# Minibinder variants against a pyridoxamine 5'-phosphate oxidase domain protein

The target is a pyridoxamine 5'-phosphate oxidase N-terminal domain-containing protein from Actinomycetota.

Target sequence: MAETIIPESHHDLVTSSTVALSTLNDDGTIQTTAVWVLLDDDGVLRTSLAKGRVKYNNLVARPTATLFAIAPDDPFHTLEVRANVDIVDDDPERTFMSRLIATYGRTLESMASQAAEDRVVVSLNPIRVRHT

Starting binder sequence: NEDEIVLENASGKKFTKKQVKAIIKKIRKRFKEAGIEVSDDFISVFMAVSMGAKVSKEVLKEYIKKHKDDPELVHFFKNVLAEAKLGRTYDPPN

Co-folded model of the target and the binder:
């Protein structure tokens, strides 16, 4: 079953959880980092990235990613999302970043150094969803 | 002592050393099944952060030094360390 929908039973894993994001390096190896994501108001899975990070450069060159999440209280409650990525090359007034970090109890003031970095908004468009 | 409590998540649930080892093993297996290669050091910190647990500042400093040739991994550990110094849980490494 080639699912492209994140089931409602697993929305918790992309709303307020730290997730692993995997991108492809130039040499075909995988780089994996931990990020915050937001299942945004329009139902699209998004994150905020600083330019100049390896993961940003990887996504510009090869716009695919895999997201992996595990529930904090139940390691058998897992989500894997393979996605095509769209990048918007700015976040004016950090409007998206503000929505993202508010989910985690943070403000732009409390994260001023990150807010001052050049940032993009990444949409993850699922092409294969697996869950347990 | 495998029955020793070594981790407490954000909701106050406590985990023994044995339970933490089992969780790490399951996470490692799932990354491997997904074709994702990560160090055990990443898995350890990722698990703790995912659970809203505190991570030792000393361990994070050791990992930063050990992994100096992997800038994105160092970035993750530095973000976790910065939050630990503020008495907070994880800030986004994005």
């Amino acid at each position: 079953m080639a699912e492209t929908i994140i089931p409602e039973s697993h929305h918790d894993l992309v709303t307020s959880s730290t997730v692993a994001l995997s991108t492809l390096n130039d040499d075909g190896t995988i780089q994996t980092t931990a990020v915050w994501v937001l299942l945004d108001d329009d139902g699209v899975l998004r994150t905020s990235l600083a330019k100049g990070r390896v993961k940003y450069n990887n996504l510009v060159a090869r716009p695919t990613a895999t997201l992996f999440a595990i529930a904090p209280d139940d390691p058998f409650h897992t989500l894997e999302v393979r996605a095509n990525v769209d990048i918007v090359d700015d976040d004016p007034e950090r409007t998206f970043m503000s929505r993202l970090i508010a989910t985690y109890g943070r403000t732009l003031e409390s994260m001023a150094s990150q807010a001052a970095e050049d940032r993009v908004v990444v949409s993850l468009n699922p092409i294969r969803v697996r869950h347990t | 002592n495998e029955d020793e409590i070594v981790l407490e998540n954000a909701s106050g649930k406590k985990f023994t050393k044995k339970q933490v080892k089992a969780i790490i093993k399951k996470i490692r297996k799932r990354f491997k099944e997904a074709g994702i290669e990560v160090s055990d050091d990443f898995i350890s910190v990722f698990m703790a952060v995912s659970m809203g647990a505190k991570v030792s500042k000393e361990v994070l400093k050791e990992y930063i030094k050990k992994h100096k040739d992997d800038p994105e991994l160092v970035h993750f550990f530095k973000n976790v360390l910065a939050e630990a110094k503020l008495g907070r849980t994880y800030d986004p490494p994005n």

Every structure and binding outcome here is a computed prediction, with no measurement behind it.

1. Predicted binding after S50L is far worse than that of the starting design, which remains the template, the best design so far and the base for the next mutant. S50, in binder helix 2, only grazes target T18, I70 and P72. With leucine there, the binder cannot be reliably placed on the target, which suggests too little room for a large, branched side chain.

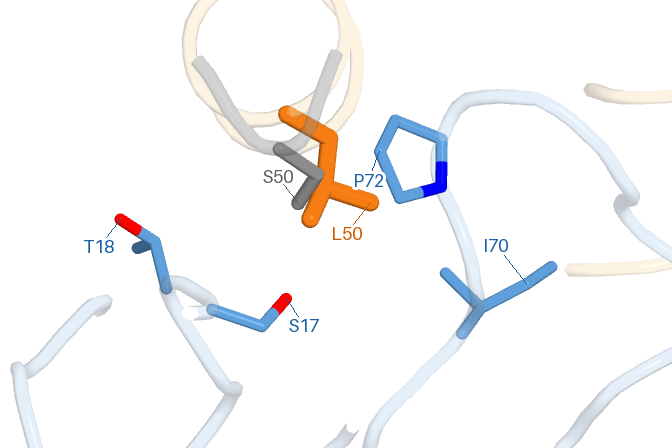
S50L beside target T18, I70 and P72, with the old side chain in gray, the new one in orange and target residues in blue. Dashes in these pictures mark polar contacts in a single prediction; the discussion ignores those that don't recur across predictions.

2. As for R30V with E72Q, the binder is predicted to end up binding worse. In helix 1, V30 keeps the contact with target F68 but cannot make arginine's hydrogen bond to target T78. In helix 4, Q72 still meets target Q31 but loses the salt bridge to K55, the hydrogen bond to the V54 backbone and the packing against R53 and V54. Either mutation could account for the decline.

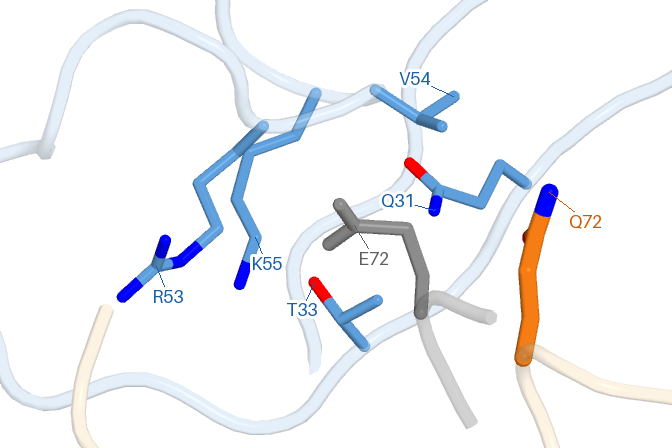
E72Q with target Q31, R53, V54 and K55.

3. The predicted binding verdict on I23A with Y90N is a large improvement, and both enter the template. In helix 1, I23 rests against target P75, whereas A23 meets both P75 and F76. Binder F15, I27 and M47 gain contacts with target P75, F68 and I70, respectively, so the smaller residue may let the surfaces settle closer. In the binder's C-terminal loop, N90 gives up tyrosine's contact with target T18 and only brushes W36 and Y104. Neither mutation can be credited alone.

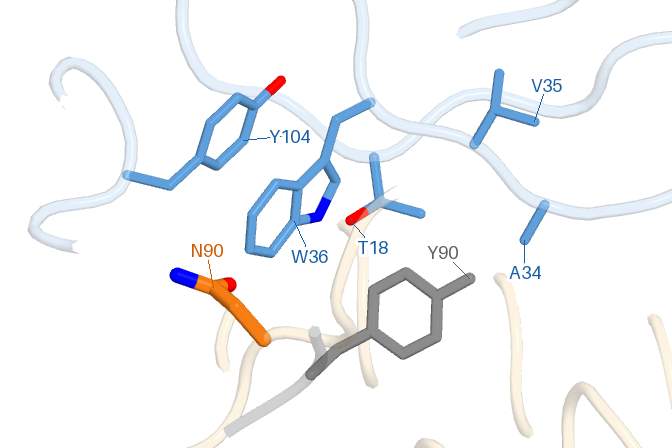
Y90N with target T18, W36 and Y104.

4. Binding after F42S is predicted to be far worse than that of the template. F42, in binder helix 2, lies against target strand residues T32 and T33, and the serine mutant yields no dependable model of the complex. A small polar side chain probably leaves bare a surface that the ring covers.

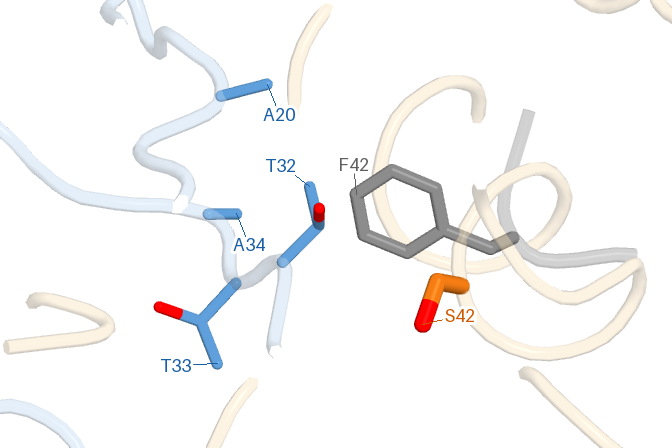
F42S with target A20, T32, T33 and A34.

5. With F46Y, the modelled binder ends up binding far worse. F46, in helix 2, sits on a nonpolar patch formed by target V19, A20 and F68. Tyrosine keeps V19, meets target T18 and hydrogen-bonds to its backbone, but leaves A20 and F68. The new bond apparently does not repay the cost of moving the ring and taking a hydroxyl out of water.

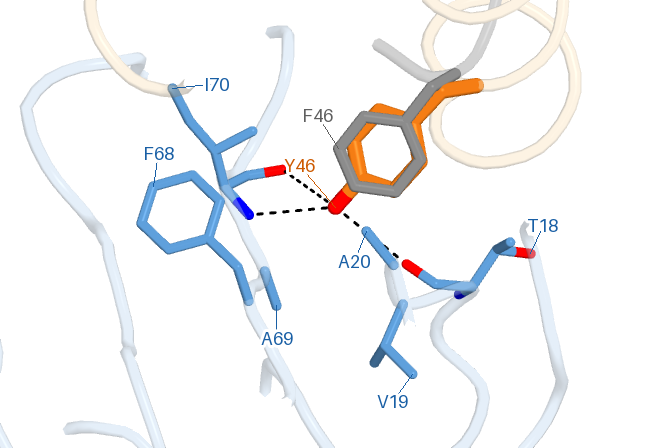
F46Y with target T18, V19, A20 and F68.

6. For F46R with R88W, the computed verdict is much weaker binding, with no trustworthy bound arrangement. Arginine replaces the ring that covers target V19, A20 and F68, while tryptophan replaces a binder loop arginine lying against the like-charged target R106. A charge on the nonpolar patch is the likelier culprit, given mutant 5, but R88W is not tested separately.

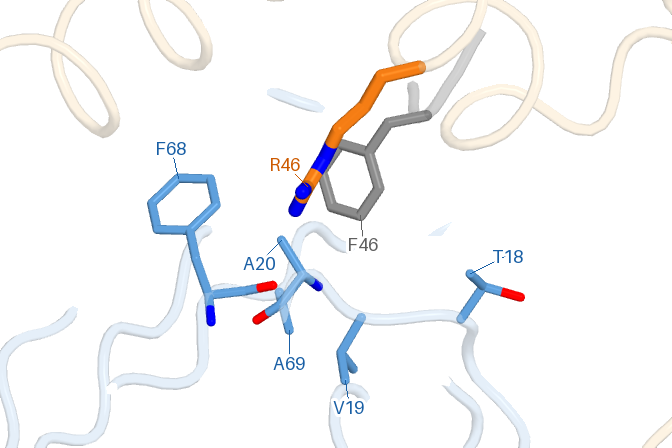
F46R, laid onto the earlier design's pose, with target V19, A20 and F68.

7. Predicted binding after S50A is better than that of the template, and the mutation is carried forward. In the template, binder S50 hydrogen-bonds to the backbone of target T18 and touches I70. Alanine gives up the bond and keeps I70, while binder F42 gains contact with target A20. Together with S50L, this suggests a tight site that suits a nonpolar side chain only if it is small.

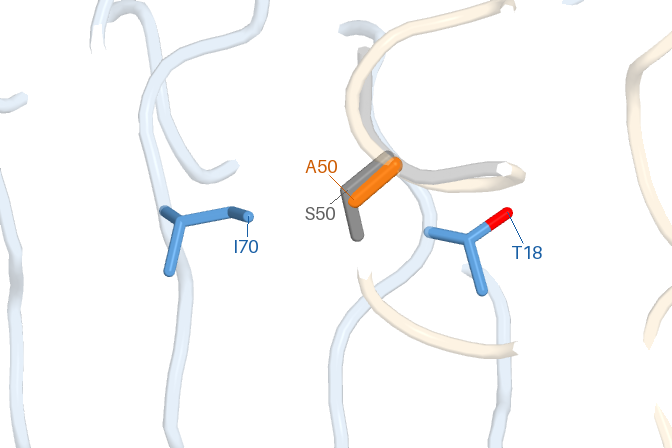
S50A with target T18 and I70.

8. As for E33F, the binder is expected to bind about as well as before, so the template keeps E33. This helix 1 glutamate has no lasting contact with the target, and phenylalanine merely skims target R130. The position seems too peripheral for added hydrophobic bulk to help.

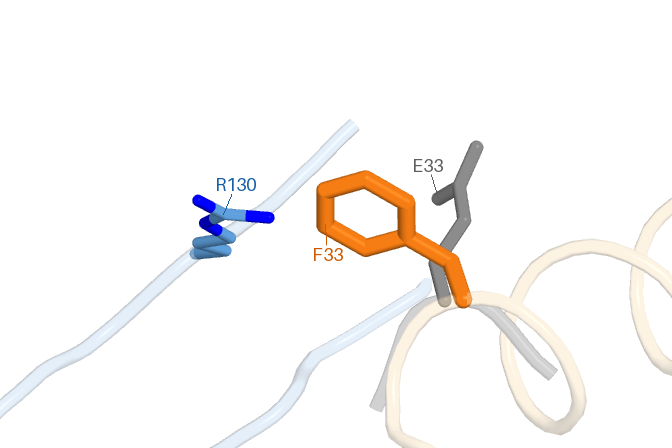
E33F with target R130.

9. The verdict on F31L with D91A is improved predicted binding, and both join the template. In helix 1, L31 retains target F68 but lets go of A20. Binder loop residue 91 hydrogen-bonds to target W36 through its own backbone, so that bond survives the loss of the carboxylate. Binder E72 also gains a salt bridge to target R53. The local contacts do not clearly explain the gain or show which mutation supplies it.

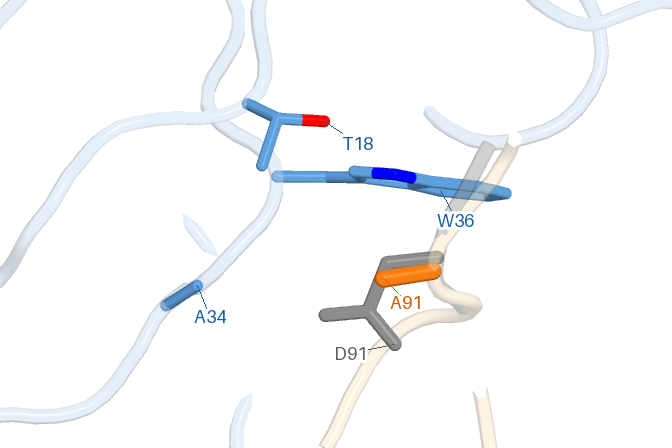
D91A with target T18, A34 and W36.

10. Binding after F15N is computed to be far worse than that of the template. F15, in binder strand 2, leans on target P75, whereas asparagine finds no stable partner. Binder N9 and S11 also lose their hydrogen bonds to target D73, and N9 its bond to the P72 backbone. Aromatic rings stack well on proline, and this one may hold the neighboring polar groups in place along the target loop.

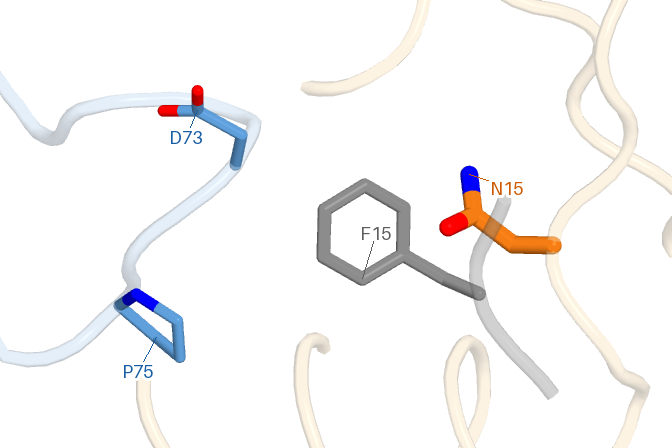
F15N with target D73 and P75.

11. With M51G and R88K, the binder is predicted to end up binding far worse. M51, in helix 2, spans target I70, P72 and P75, while glycine hardly reaches P72, and binder N9 and S11 again lose their bonds to target D73. K88 keeps a positive charge near target R106 without arginine's packing. Losing methionine's nonpolar bulk plausibly matters most, although the two effects are not separated.

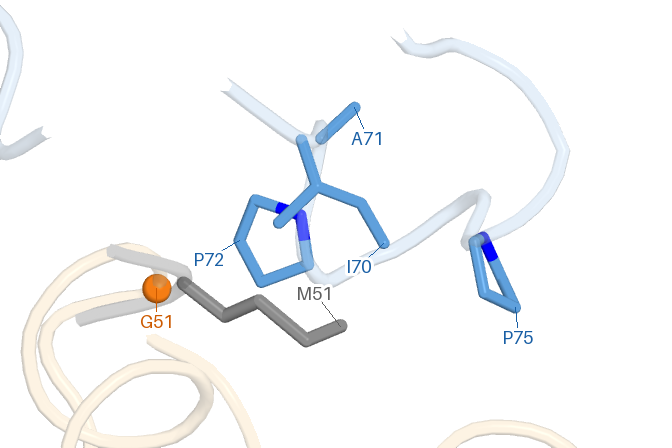
M51G with target I70, P72 and P75.

12. For S11Y with M51D, the predicted verdict is greatly worsened binding. Y11 loses the hydrogen bond that the binder's loop serine makes to target D73. D51 retains target P72 but not I70 or P75, and brings a charge to a nonpolar surface. Binder N9 and K13 lose their hydrogen bonds to the same target loop, so either mutation may be loosening this whole edge of the interface.

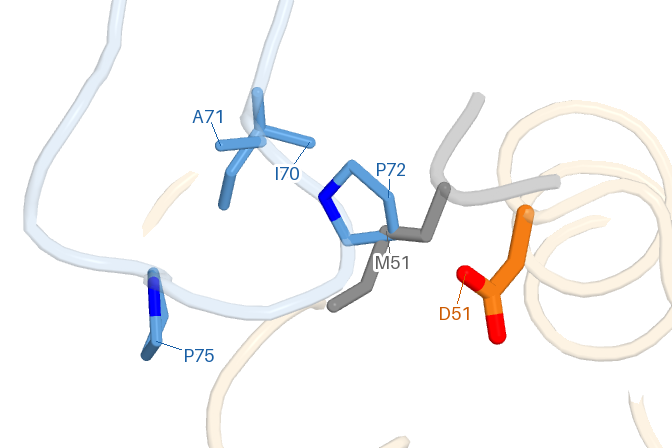
M51D with target I70, P72 and P75.

13. Predicted binding after K26F is better than that of the template, which now takes F26. In binder helix 1, lysine contacts only target F76, whereas phenylalanine also covers T78 and T132. No other contacts shift, so the gain probably comes from the broad, uncharged ring lying across a target aromatic and two strand threonines.

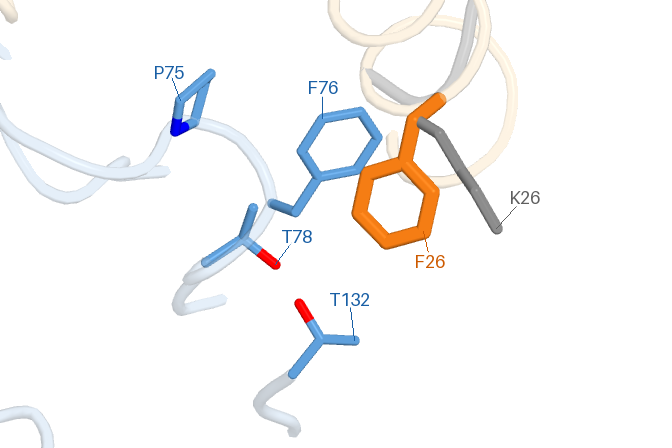
K26F with target F76, T78 and T132.

14. As for G35W with H75M, the modelled binder ends up binding about as well as before, and neither is kept. Binder loop position 35 stays at the fringe of target I30 despite the far larger side chain. In helix 4, M75 has less contact with target R53 than histidine does, and binder E72 loses its salt bridge to that arginine. New hydrogen bonds from binder N90 to target Y104 and R106 may compensate.

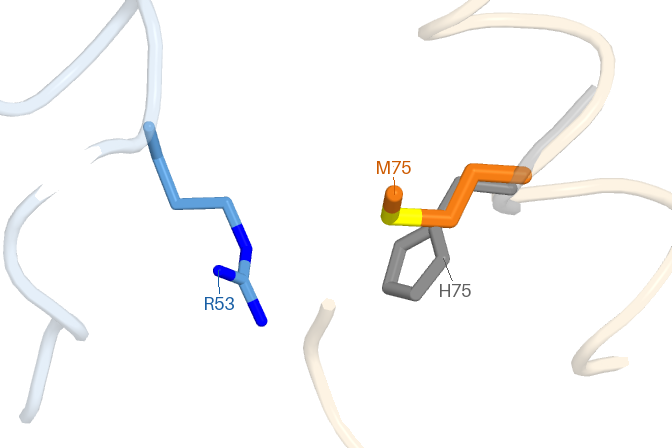
H75M with target R53.

15. The computed binding verdict on P92L with N94Y is steady, and the template is unchanged. In the binder's tail, leucine makes firmer contact with target M111, which proline only brushes. Residue 94 has just glancing contacts, including target A34 and K55, as either asparagine or tyrosine. Larger side chains at these two positions appear to offer little.

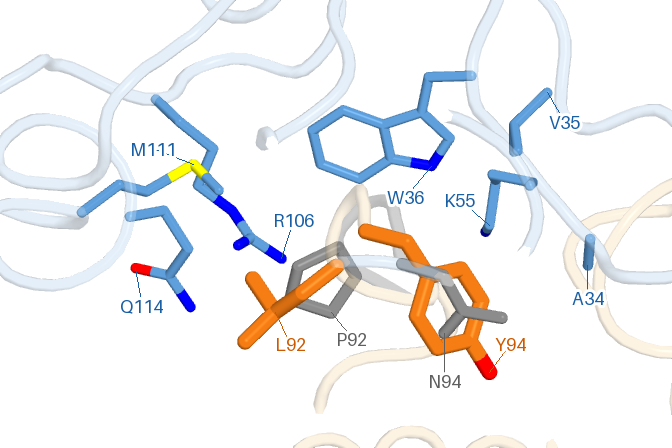
P92L and N94Y with target A34, W36, K55 and M111.

16. Binding after M51G with P93L is predicted to be worse than that of the template. L93 keeps proline's contacts with target W36 and M111 and adds M97 and R119. G51 again gives up target I70 and P75, and binder N9 and K13 lose hydrogen bonds to the backbone of target P72 and D73. The drop is smaller than in mutant 11, perhaps because leucine offsets part of it, but both the template and the accompanying mutation differ.

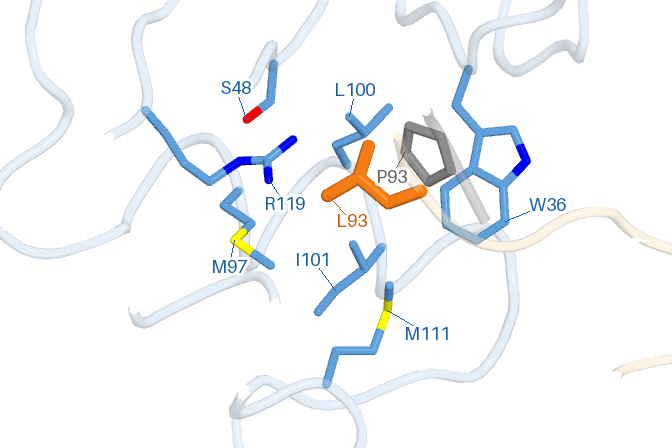
P93L with target W36, M97, M111 and R119.

17. With H75R, the binder is expected to bind about as well as before, and H75 stays. Arginine lies against target R53 as histidine does, but brings like charges together, and binder E72 loses its salt bridge to R53. Binder P92 meanwhile gains contact with target W36. As in mutant 14, that particular salt bridge seems dispensable.

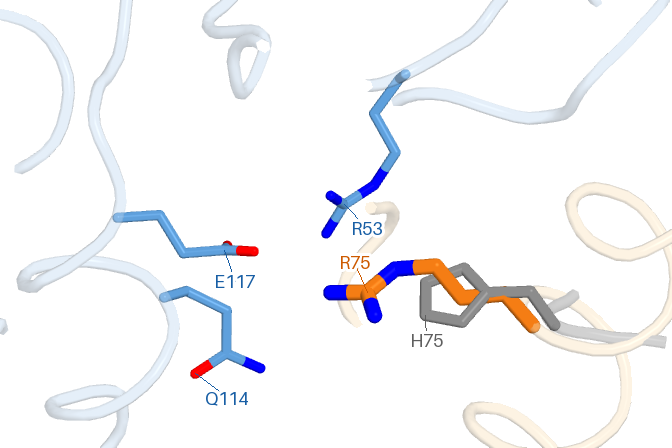
H75R with target R53, Q114 and E117.

18. For L31Y, the verdict is far weaker predicted binding, and the template keeps leucine. Both residues contact target F68, but with tyrosine, binder A34, I36 and M51 lose contact with target E80, T32 and I70, respectively. A new salt bridge from binder R30 to target E80 does not rescue the mutant. Since earlier templates accommodate phenylalanine here, the hydroxyl is a likelier problem than the ring, adding length and polarity in a nonpolar site.

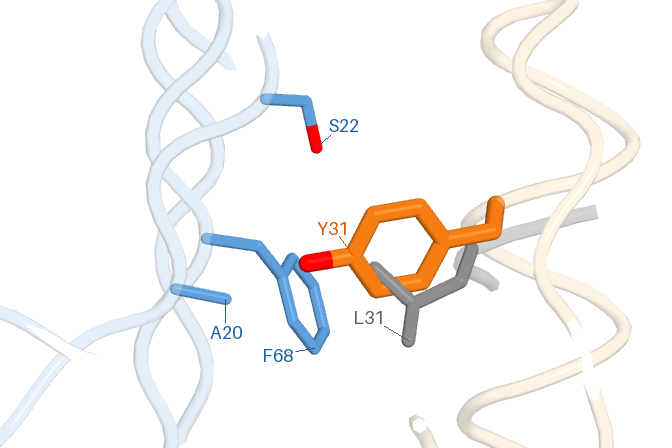
L31Y with target A20, S22 and F68.

The best design overall is mutant 13, which carries I23A, K26F, F31L, S50A, Y90N and D91A. It is predicted to bind far better than the starting design, and its interface is modelled with confidence.

Final binder sequence: NEDEIVLENASGKKFTKKQVKAAIKFIRKRLKEAGIEVSDDFISVFMAVAMGAKVSKEVLKEYIKKHKDDPELVHFFKNVLAEAKLGRTNAPPN

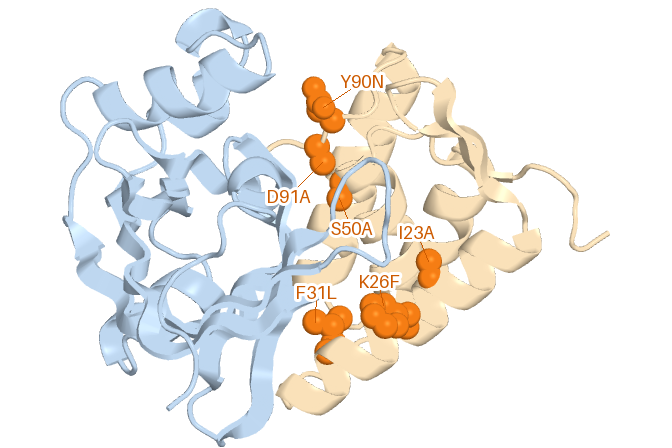
The whole final complex, with the target in pale blue, the binder in pale orange and side chains that differ from the start as orange spheres.

The predictions favor a closely fitted nonpolar face over the target strands bearing V19, A20, T32, T33, F68 and I70. On binder helix 2, that means phenylalanine at 42 and 46, a small alanine at 50, and a long nonpolar side chain such as methionine at 51, although 51 is only varied in pairs. On helix 1, they favor phenylalanine at 26, reaching target F76, T78 and T132. Binder A23, L31, N90 and A91 belong to favorable pairs, with their individual shares unknown.

At the target loop from P72 to F76, the models favor packing by binder F15 and M51, which appears to support the hydrogen bonds from binder N9 and K13. Binder R30 and E72 are worth keeping, since replacing them together lowers predicted binding. Binder positions 33, 35, 75, 92 and 94 accept the substitutions tried without a net gain. The changes to avoid, according to these predictions, are bulk at 50, tyrosine at 31 or 46, small polar residues at 15 or 42, and probably a charge at 46 or glycine or aspartate at 51.